# Tuning an antibody against a Dokdonia sulfurtransferase

The surface this antibody covers is made of short stretches of helix, an exposed lysine and a loop near the end of the target's chain. The target is a rhodanese-related sulfurtransferase from Dokdonia, or possibly one domain of it, and the binder is an antibody Fv. The structures, and the verdicts on binding drawn from them, are all computed rather than measured.

Target sequence: MRILLSICFLVAIVACKEKSTTPRVEVISVQEMREVLKEESVQLIDVRTRNEYASNHIKNAKNIVYQGDDWEAQIATLDKKKPVYVYCQKGGRSAKCASLLEAAGFEKVYDLKGGISQWIAQGYQVEE

Starting antibody: VH: EVQLQQSGTVLARPGASVKMSCEASGYTGKIYFFHWVKQRPGQGLEWIGAIEPGNGDTSYIQKFKGKAKLTAVTSTTSVYMELSSLTNEDSAVYYCTLVGSGTPFMYWGQGTLVTVSA VL: EIVLTQSPVTLSVTPGDSVSLSCRASRDVNSPLHWFQQTSHESPRLLIKYADELVSGIPSRFSGSGSGTDFTLSINSVETEDFGMYFCQQSSDDHPTFGGGTKLEIK

Computed backbone of the complex, before any changes:
């Protein structure tokens, strides 16, 4: 009796959550990002400063500076119905940006674990 | 052409410390990592730790914490490894290797032989 | 940590033979598995990066394949300079680890 009631309650909670439990923000590994970038062009943003970006960046990344003056205008150039991939130096700024992108209505945001530092630490190529 | 030049052979007594160097020439990337690898005679390769010279960040396998210390000179492409409290277990060849953009463990130094004997 | 197990430990062949060397990981290793050659008293030499990318300047008789936990280094028509030790290495997680090596020796 008690087990059946618990199962029914959990099923109800899961059913209600299933529509809203798909995570909009997901942290992905450098390896997962590398595989994605091999197959297709994606919306990739580097939220570091302009000087950091100019020094190096992942190929095809667009620089949209975290807390930059034109953040809203810059993210408006992205397609909110397509996944967006975000990174910073080590993951701190990009985690904050991922939350801002989710709040702005982006349906899926991927945050690169360890940022561009981890990307280079695995020997993956950057533009300089 | 990228080359890593390591310091020469060390003969040391138990309990002493040794500091060895690795200098890269011809490498032009902005962000890179030096890794250090131990190889005892007739044995495989054992990772010790790594350093990012630009900011001095280091990492070590637990076995080498307190045994090895990595340092860097950011104005040059030189890194150092100091091994302390030497024992016979520390007798090995020590390699440095560089990881950078598109070049994972591509460049290796010639190795530094350390011999610890009474 | 990821443990890499190489087999066979020793592989005896005649020049001209084609061989395959195995590296098995204790858990998934996506793409950052590398293969090295080491001849006696020399530093390791990178042959294959990211499981299957031939390094510039390495002879095309070398190739790599595999994913997940099972990786293979292949040598088509072994030449006399190919004898020596071969190591696999992964760098996907905590810290890099190396396999125990396969000795390729003349029969």
């Amino acid at each position: 009796m008690r087990i059946l009631l618990s199962i029914c309650f959990l099923v109800a909670i899961v059913a209600c959550k299933e529509k809203s439990t798909t995570p909009r923000v997901e942290v992905i590994s450098v390896q997962e990002m590398r595989e994605v970038l091999k197959e297709e062009s994606v919306q990739l943003i580097d939220v570091r400063t302009r000087n950091e970006y100019a020094s190096n960046h992942i190929k095809n990344a667009k620089n949209i500076v975290y807390q930059g003056d034109d953040w809203e205008a810059q993210i408006a150039t992205l397609d909110k119905k397509k996944p967006v991939y975000v990174y910073c130096q080590k993951g701190g700024r990009s985690a904050k940006c991922a939350s801002l992108l989710e709040a702005a209505g982006f349906e899926k945001v991927y945050d690169l674990k360890g940022g561009i530092s981890q990307w280079i630490a695995q020997g993956y190529q950057v533009e300089e | 052409e990228v080359q890593l030049q390591q310091s020469g052979t060390v003969l040391a007594r138990p309990g002493a410390s040794v500091k060895m160097s690795c200098e890269a020439s011809g490498y032009t990337g902005k962000i890179y990592f030096f890794h250090w690898v131990k190889q005892r005679p007739g044995q495989g390769l054992e990772w010790i730790g790594a350093i990012e010279p630009g900011n001095g960040d280091t990492s070590y396998i637990q076995k080498f914490k307190g045994k090895a210390k990595l340092t860097a000179v950011t104005s040059t492409t030189s890194v150092y490894m100091e091994l302390s409290s030497l024992t016979n277990e520390d007798s090995a060849v020590y390699y440095c290797t560089l990881v950078g953009s598109g070049t994972p463990f591509m460049y290796w130094g010639q190795g530094t032989l350390v011999t610890v004997s009474a | 940590e990821i443990v890499l197990t190489q087999s066979p430990v020793t592989l005896s062949v005649t020049p001209g033979d084609s061989v395959s060397l195995s590296c098995r990981a204790s858990r998934d290793v996506n793409s950052p598995l590398h293969w090295f050659q080491q001849t006696s008293h020399e530093s390791p030499r990178l042959l294959i990066k990211y499981a299957d990318e031939l390094v510039s300047g390495i002879p095309s008789r070398f190739s790599g394949s595999g994913s997940g936990t099972d990786f293979t280094l292949s040598i088509n028509s072994v030449e006399t300079e190919d004898f020596g030790m071969y190591f696999c290495q992964q760098s996907s997680d905590d810290h890099p680890t190396f396999g125990g090596g396969t000795k390729l020796e003349i029969k």

H: and L: mark heavy- and light-chain residues, numbered sequentially along each chain; residues without a prefix are the target's. Each design is built on and compared with the current lead, initially the starting antibody.

## Threonine at L:31, aspartate at L:92

The first design puts threonine in place of L:Ser31, which hydrogen-bonds to Tyr124, and aspartate in place of L:Ser92, which lies against Gln31 and bonds to it through its backbone.

Predicted binding is far weaker, and the pair is dropped. The model finds no reliable pose, so neither substitution can be singled out.

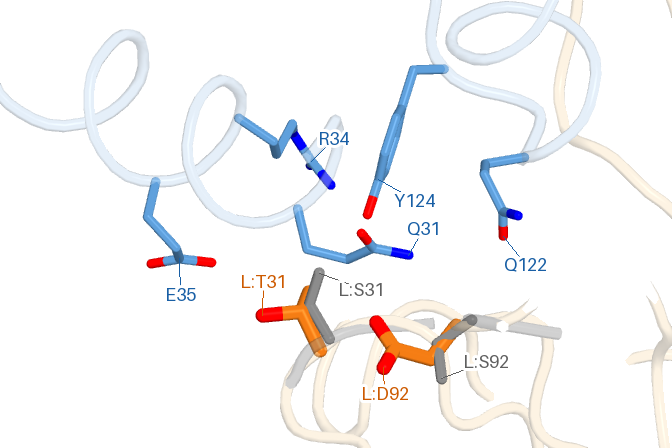
Threonine at L:31 and aspartate at L:92, overlaid on the earlier pose near Gln31 and Tyr124, with old side chains gray, new ones orange and target residues blue. These views use one predicted model apiece and draw its polar contacts as dashes; only those that persist from model to model count as bonds in the text.

## Aspartate at H:55, lysine at L:30, threonine at L:94

Aspartate goes in place of H:Asn55, which grazes Lys90, and lysine in place of L:Asn30, which grazes Gln31. Threonine stands in place of L:Asp94, which has no steady contact.

The modelled interface improves, and this becomes the current lead. H:Asp55 forms a salt bridge with Lys90, L:Lys30 rests against Gln31, and L:Thr94 makes no lasting contact. Another acid beside the lysine is a plausible reason, though the three substitutions are not tested separately.

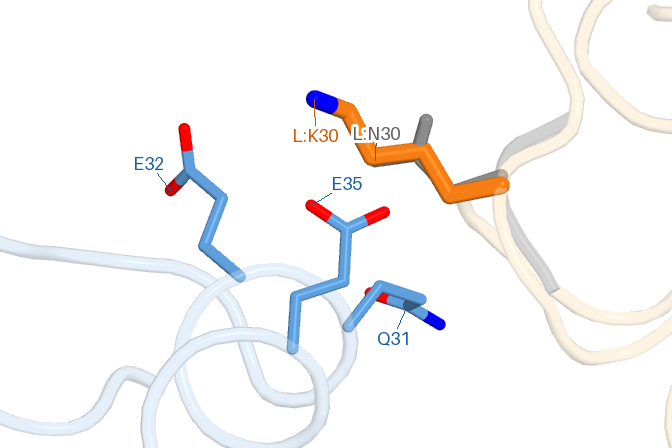
Lysine in place of L:Asn30, near the target's Gln31, Glu32 and Glu35.

## Glutamate at H:57, lysine at L:50

Here glutamate is in place of H:Asp57, a salt-bridge partner of Lys90, and lysine in place of L:Tyr50, which lies against Tyr124 and hydrogen-bonds to the backbone from Gln122 to Tyr124.

The result is a large predicted loss, with no convincing pose. Glutamate keeps its charge while lysine gives up a well-connected aromatic ring, making L:50 the likelier, though unproven, cause.

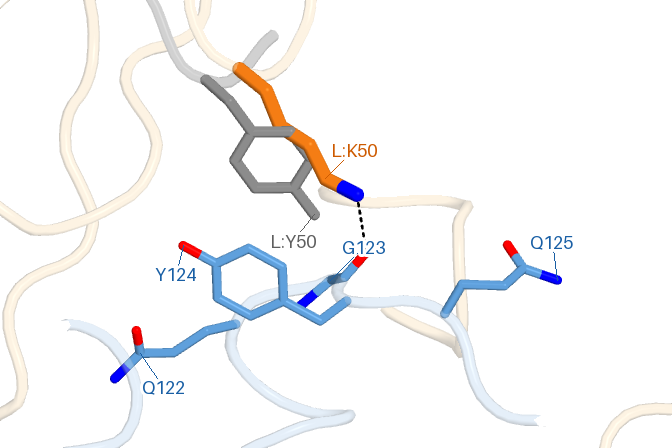
Lysine in place of L:Tyr50, beside Gln122, Gly123 and Tyr124.

## Leucine at H:101

This design has leucine in place of H:Ser101, a CDR-H3 residue that hydrogen-bonds to the backbone of Val126.

The model rates it much less likely to bind and cannot place it with confidence. Leucine has no hydroxyl, and its bulk probably fits poorly so near the target's main chain.

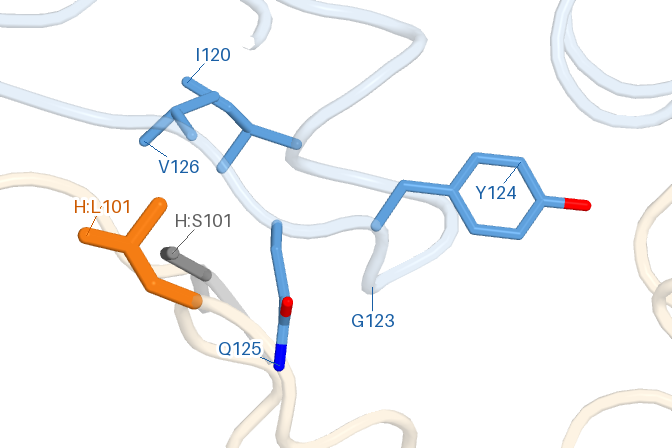
Leucine in place of H:Ser101, near Gln125 and Val126.

## Methionine at H:102

Next comes methionine in place of H:Gly102, which makes a backbone-to-backbone hydrogen bond with Gly123.

The substitution is predicted to be very harmful, and no dependable pose emerges. Methionine could in principle make the same bond, so the likely trouble is a lack of room, or a loop shape that only glycine adopts easily.

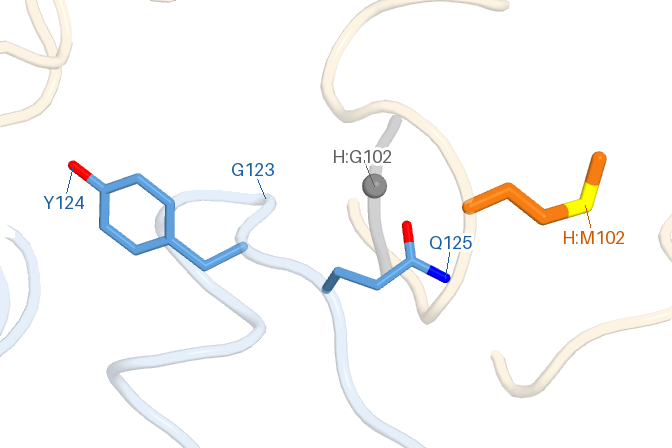
Methionine in place of H:Gly102, overlaid on the earlier pose beside Gly123, Tyr124 and Gln125.

## Glutamate at L:32

Glutamate is tried in place of L:Pro32, which sits against Gln31.

This is a predicted gain, and it is carried forward. L:Glu32 keeps the Gln31 contact, leans on Tyr124, and hydrogen-bonds to Gln122 and Tyr124. L:Tyr50 now touches Arg34, while it and L:Ser31 lose their hydrogen bonds to Tyr124. A carboxylate long enough to reach two polar partners apparently outweighs those losses.

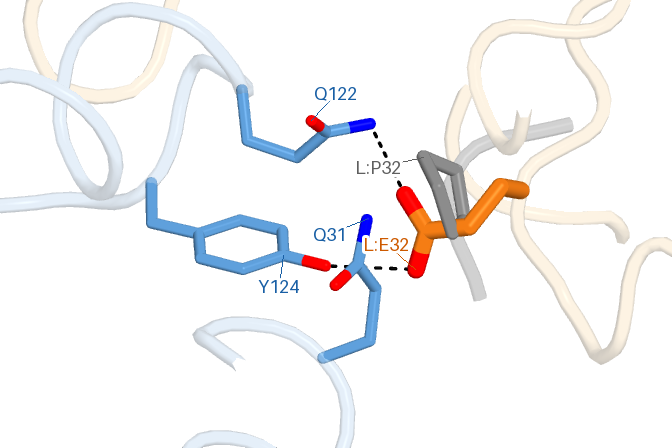
Glutamate in place of L:Pro32, with Gln31, Gln122 and Tyr124.

## Aspartate at H:29 and H:100

Aspartate goes in place of both H:Gly29, which brushes Glu128, and H:Gly100, which brushes Ile120 and Gly123.

The modelled interface deteriorates sharply, leaving no trustworthy pose. One new charge may be repelled by Glu128 and the other poorly accommodated beside greasy Ile120, but their effects cannot be separated.

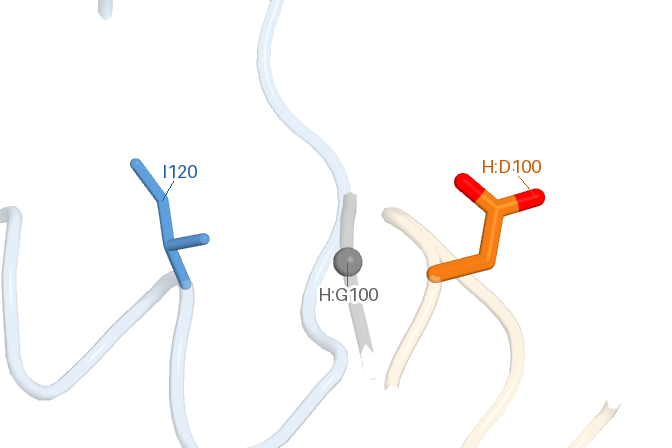
Aspartate in place of H:Gly100, near Ile120.

## Glutamine at H:31, tryptophan at L:31

This design puts glutamine in place of H:Ile31, which rests on Ile120, and tryptophan in place of L:Ser31, by now without a steady contact.

Predicted binding is stronger, and both substitutions enter the current lead. H:Gln31 still touches Ile120 and adds hydrogen bonds to Gln89 and Ser117. L:Trp31 spreads across Gln31, Arg34 and Glu35. Elsewhere, the H:Lys30 backbone bonds to Glu128 and L:Glu32 bonds to Gln31, while L:Tyr50 leaves Arg34. Either substitution could be responsible: the amide suits a polar rim, and the broad ring covers long helix side chains.

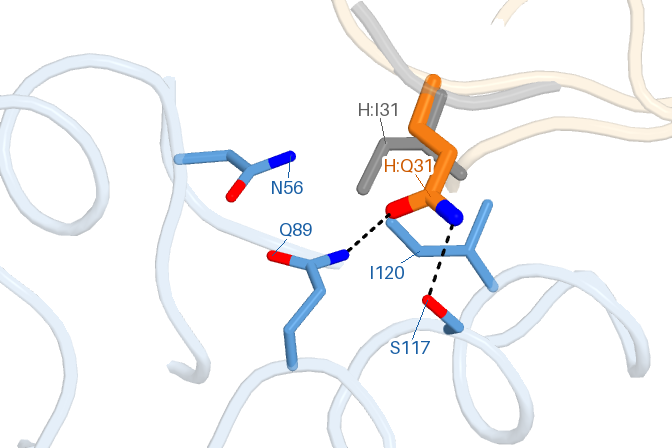
Glutamine in place of H:Ile31, with Gln89, Ser117 and Ile120.

## Glutamine at H:29, serine at H:99

Glutamine stands in place of H:Gly29, at the fringe near Glu128, and serine in place of H:Val99, which now only skims Ile120 through Gly123.

The pair brings a large predicted loss. H:Gln29 still just grazes Glu128. H:Ser99 gains a hydrogen bond to the Ala121 backbone, but H:Pro104 loses contact with Gly123 and L:Glu32 loses its bond to Gln31. Valine may help shape CDR-H3, although H:29 could also be to blame.

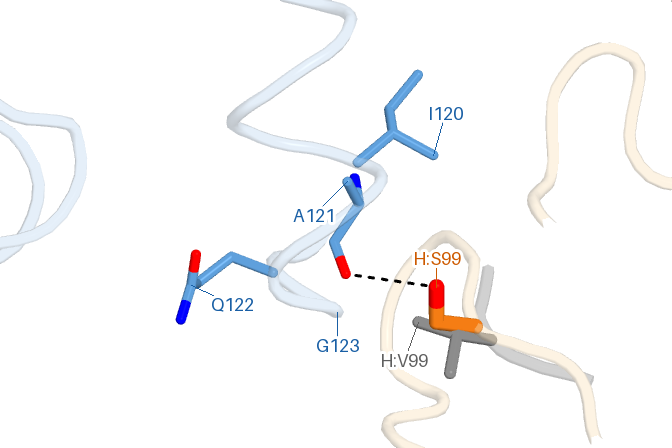
Serine in place of H:Val99, beside Ile120, Ala121, Gln122 and Gly123.

## Leucine at H:102

Here leucine is in place of H:Gly102, the backbone partner of Gly123.

By the model, this design is far less likely to bind, and its pose is uncertain. A branched side chain fares like flexible methionine, supporting the idea that this close approach needs glycine.

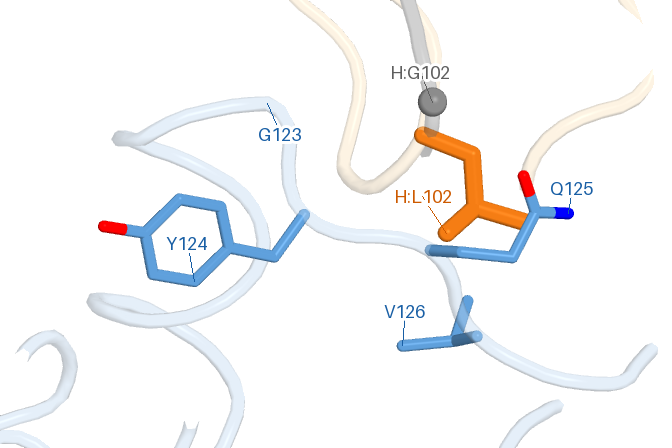
Leucine in place of H:Gly102, overlaid on the earlier pose beside Gly123 through Val126.

## Threonine at H:100, valine at L:32

Threonine goes in place of H:Gly100, lightly touching Ile120 and Gly123, and valine in place of L:Glu32, which hydrogen-bonds to Gln31, Gln122 and Tyr124.

Together they are predicted to be very harmful, and the model settles on no clear pose. Valine's side chain cannot make glutamate's bonds, a likely cost, and threonine may add crowding.

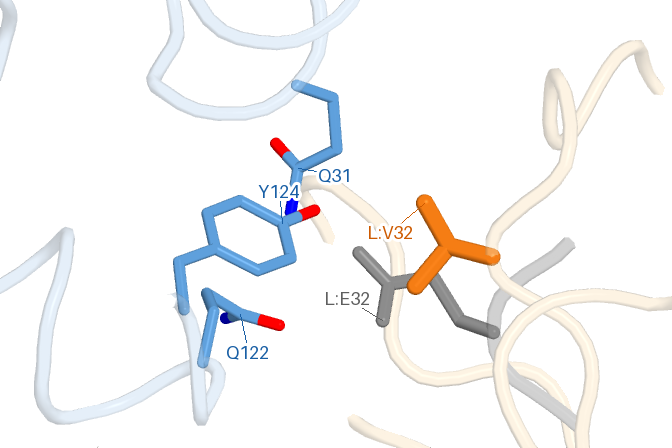
Valine in place of L:Glu32, with Gln31, Gln122 and Tyr124.

## Glutamate at H:55, phenylalanine at H:102, serine at L:53

This design has glutamate in place of H:Asp55 and serine in place of L:Glu53, residues that form salt bridges with Lys90 and Arg34 respectively. It also has phenylalanine in place of H:Gly102, which bonds to Gly123.

Predicted binding is much weaker, with no credible pose. Given the earlier results at H:102, phenylalanine alone could explain this, so little is learned about the two acids.

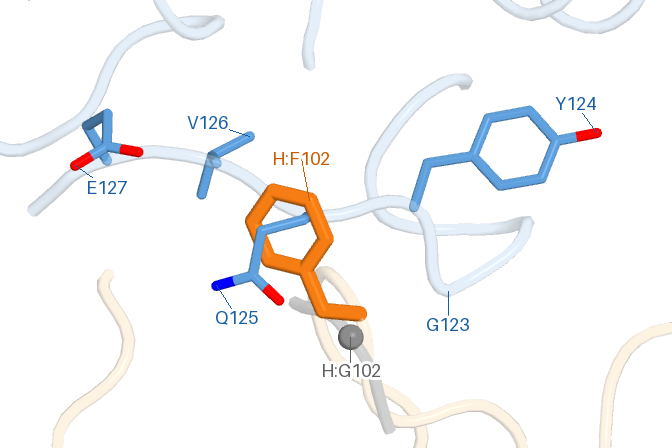
Phenylalanine in place of H:Gly102, overlaid on the earlier pose beside Gly123 through Glu127.

## Asparagine at H:57, aspartate at H:101, valine at L:92

Asparagine is tried in place of H:Asp57, which pairs with Lys90, and aspartate in place of H:Ser101, which bonds to Val126. Valine goes in place of L:Ser92, now only grazing Gln122.

The modelled interface deteriorates badly. H:Asn57 loses the salt bridge, H:Asp101 loses the hydrogen bond, and L:Val92 makes only glancing contacts. H:Lys30 also releases Glu128, and H:Gln31 loses its Gln89 bond and its packing on Ser117. Removing two polar anchors probably loosens the heavy chain's hold.

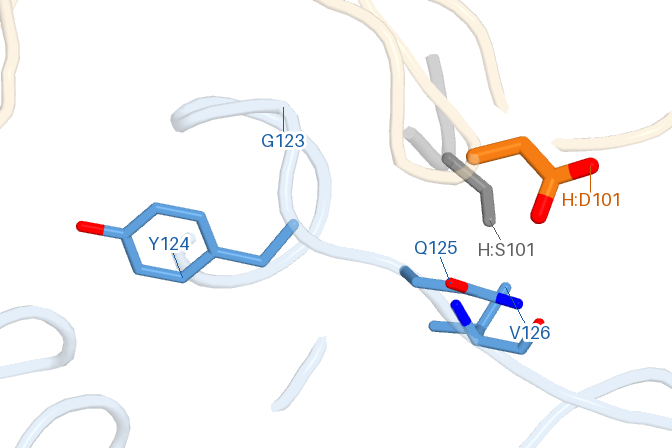
Aspartate in place of H:Ser101, beside Gly123 through Val126.

## Isoleucine at H:33, methionine at H:101

Isoleucine stands in place of H:Phe33, which covers Ile120 and Ala121, and methionine in place of H:Ser101, the partner of the Val126 backbone.

A large predicted loss follows, without a reliable pose. Methionine may repeat leucine's poor fit at H:101, and isoleucine may cover the hydrophobic patch less well than a ring.

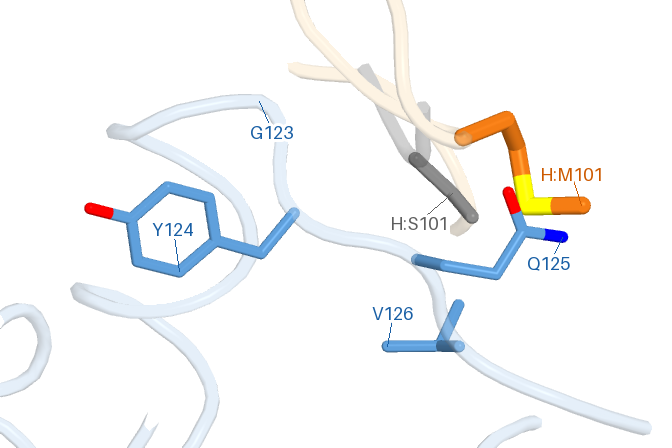
Methionine in place of H:Ser101, beside Gly123 through Val126.

## Glycine at H:55, lysine at H:102, aspartate at L:32

Glycine goes in place of H:Asp55, which pairs with Lys90, and lysine in place of H:Gly102, which bonds to Gly123. Aspartate is in place of L:Glu32, the link to Gln31, Gln122 and Tyr124.

The model finds this design far less likely to bind and gives no firm pose. A side chain at H:102 may again be enough, so whether a shorter acid works at L:32 remains open.

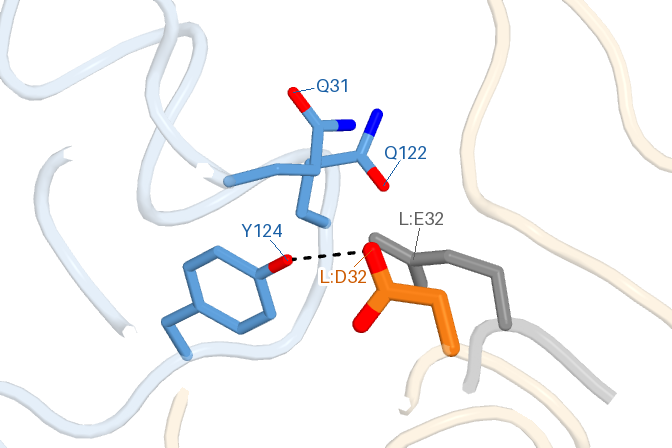
Aspartate in place of L:Glu32, with Gln31, Gln122 and Tyr124.

## Asparagine at H:100, proline at H:101

This design puts asparagine in place of H:Gly100, which skims Ile120 and Gly123, and proline in place of H:Ser101, which hydrogen-bonds to Val126.

The pair is predicted to be harmless but no better, so the current lead stays. H:Asn100 just brushes Gly123, while H:Pro101 nestles against Ile120, Gln125 and Val126. The serine's bond is evidently replaceable, perhaps because a compact ring packs where longer side chains cannot.

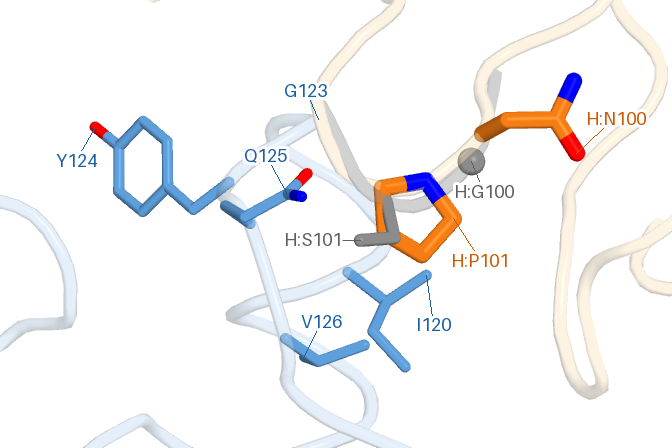
Asparagine at H:100 and proline at H:101, with Ile120 and Gly123 through Val126.

## Threonine at H:100

Threonine is tried alone in place of H:Gly100, with its faint contacts to Ile120 and Gly123.

Predicted binding is weaker. H:Thr100 touches the same residues just as lightly, but H:Lys30 loses its bond to Glu128 and H:Pro104 comes away from Gly123. Since asparagine is tolerated alongside proline, the problem may be threonine's branching next to the backbone, which restricts loop shape.

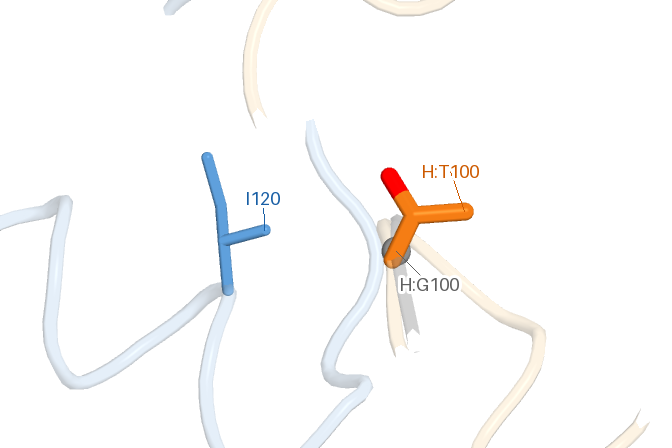
Threonine in place of H:Gly100, near Ile120.

## The best design

The best design is the one that introduces H:Gln31 and L:Trp31, while inheriting H:Asp55, L:Lys30, L:Glu32 and L:Thr94. Its interface is confidently modelled, and its predicted binding is much stronger than the starting antibody's.

Final antibody: VH: EVQLQQSGTVLARPGASVKMSCEASGYTGKQYFFHWVKQRPGQGLEWIGAIEPGDGDTSYIQKFKGKAKLTAVTSTTSVYMELSSLTNEDSAVYYCTLVGSGTPFMYWGQGTLVTVSA VL: EIVLTQSPVTLSVTPGDSVSLSCRASRDVKWELHWFQQTSHESPRLLIKYADELVSGIPSRFSGSGSGTDFTLSINSVETEDFGMYFCQQSSDTHPTFGGGTKLEIK

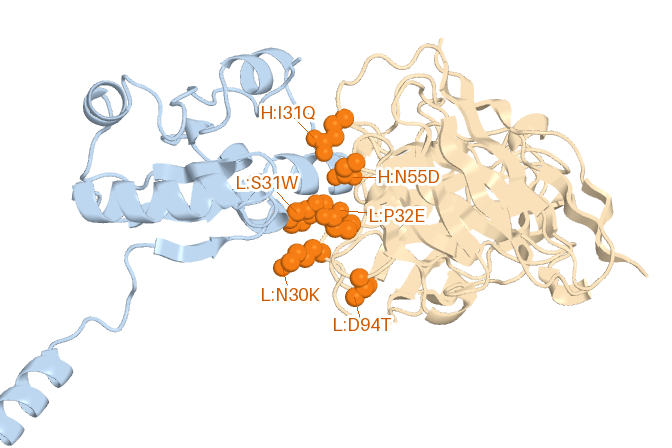
The final complex, with the target pale blue, the antibody pale orange and side chains that differ from the start as orange spheres.

## What this target wants

The predictions favor a compact CDR-H3 laid against the target's backbone from Gly123 to Val126. That means glycine at H:102, serine at H:101 and glycine at H:100, with asparagine and proline together an acceptable alternative at H:100 and H:101.

They also favor glutamate at L:32, reaching Gln31, Gln122 and Tyr124. In the best model, H:Glu52, H:Asp55 and H:Asp57 surround Lys90, and L:Glu53 pairs with Arg34. Aromatic rings cover the target at H:Phe33, L:Tyr50 and L:Trp31, while H:Gln31 bonds to the polar rim beside Ile120. These positions are varied only in combination or not at all, so their individual worth is less certain.

The clearest things to avoid, by the model, are bulky side chains at H:101 and H:102 and threonine at H:100. Designs that remove an acid facing Lys90 also fare poorly, though always alongside other substitutions.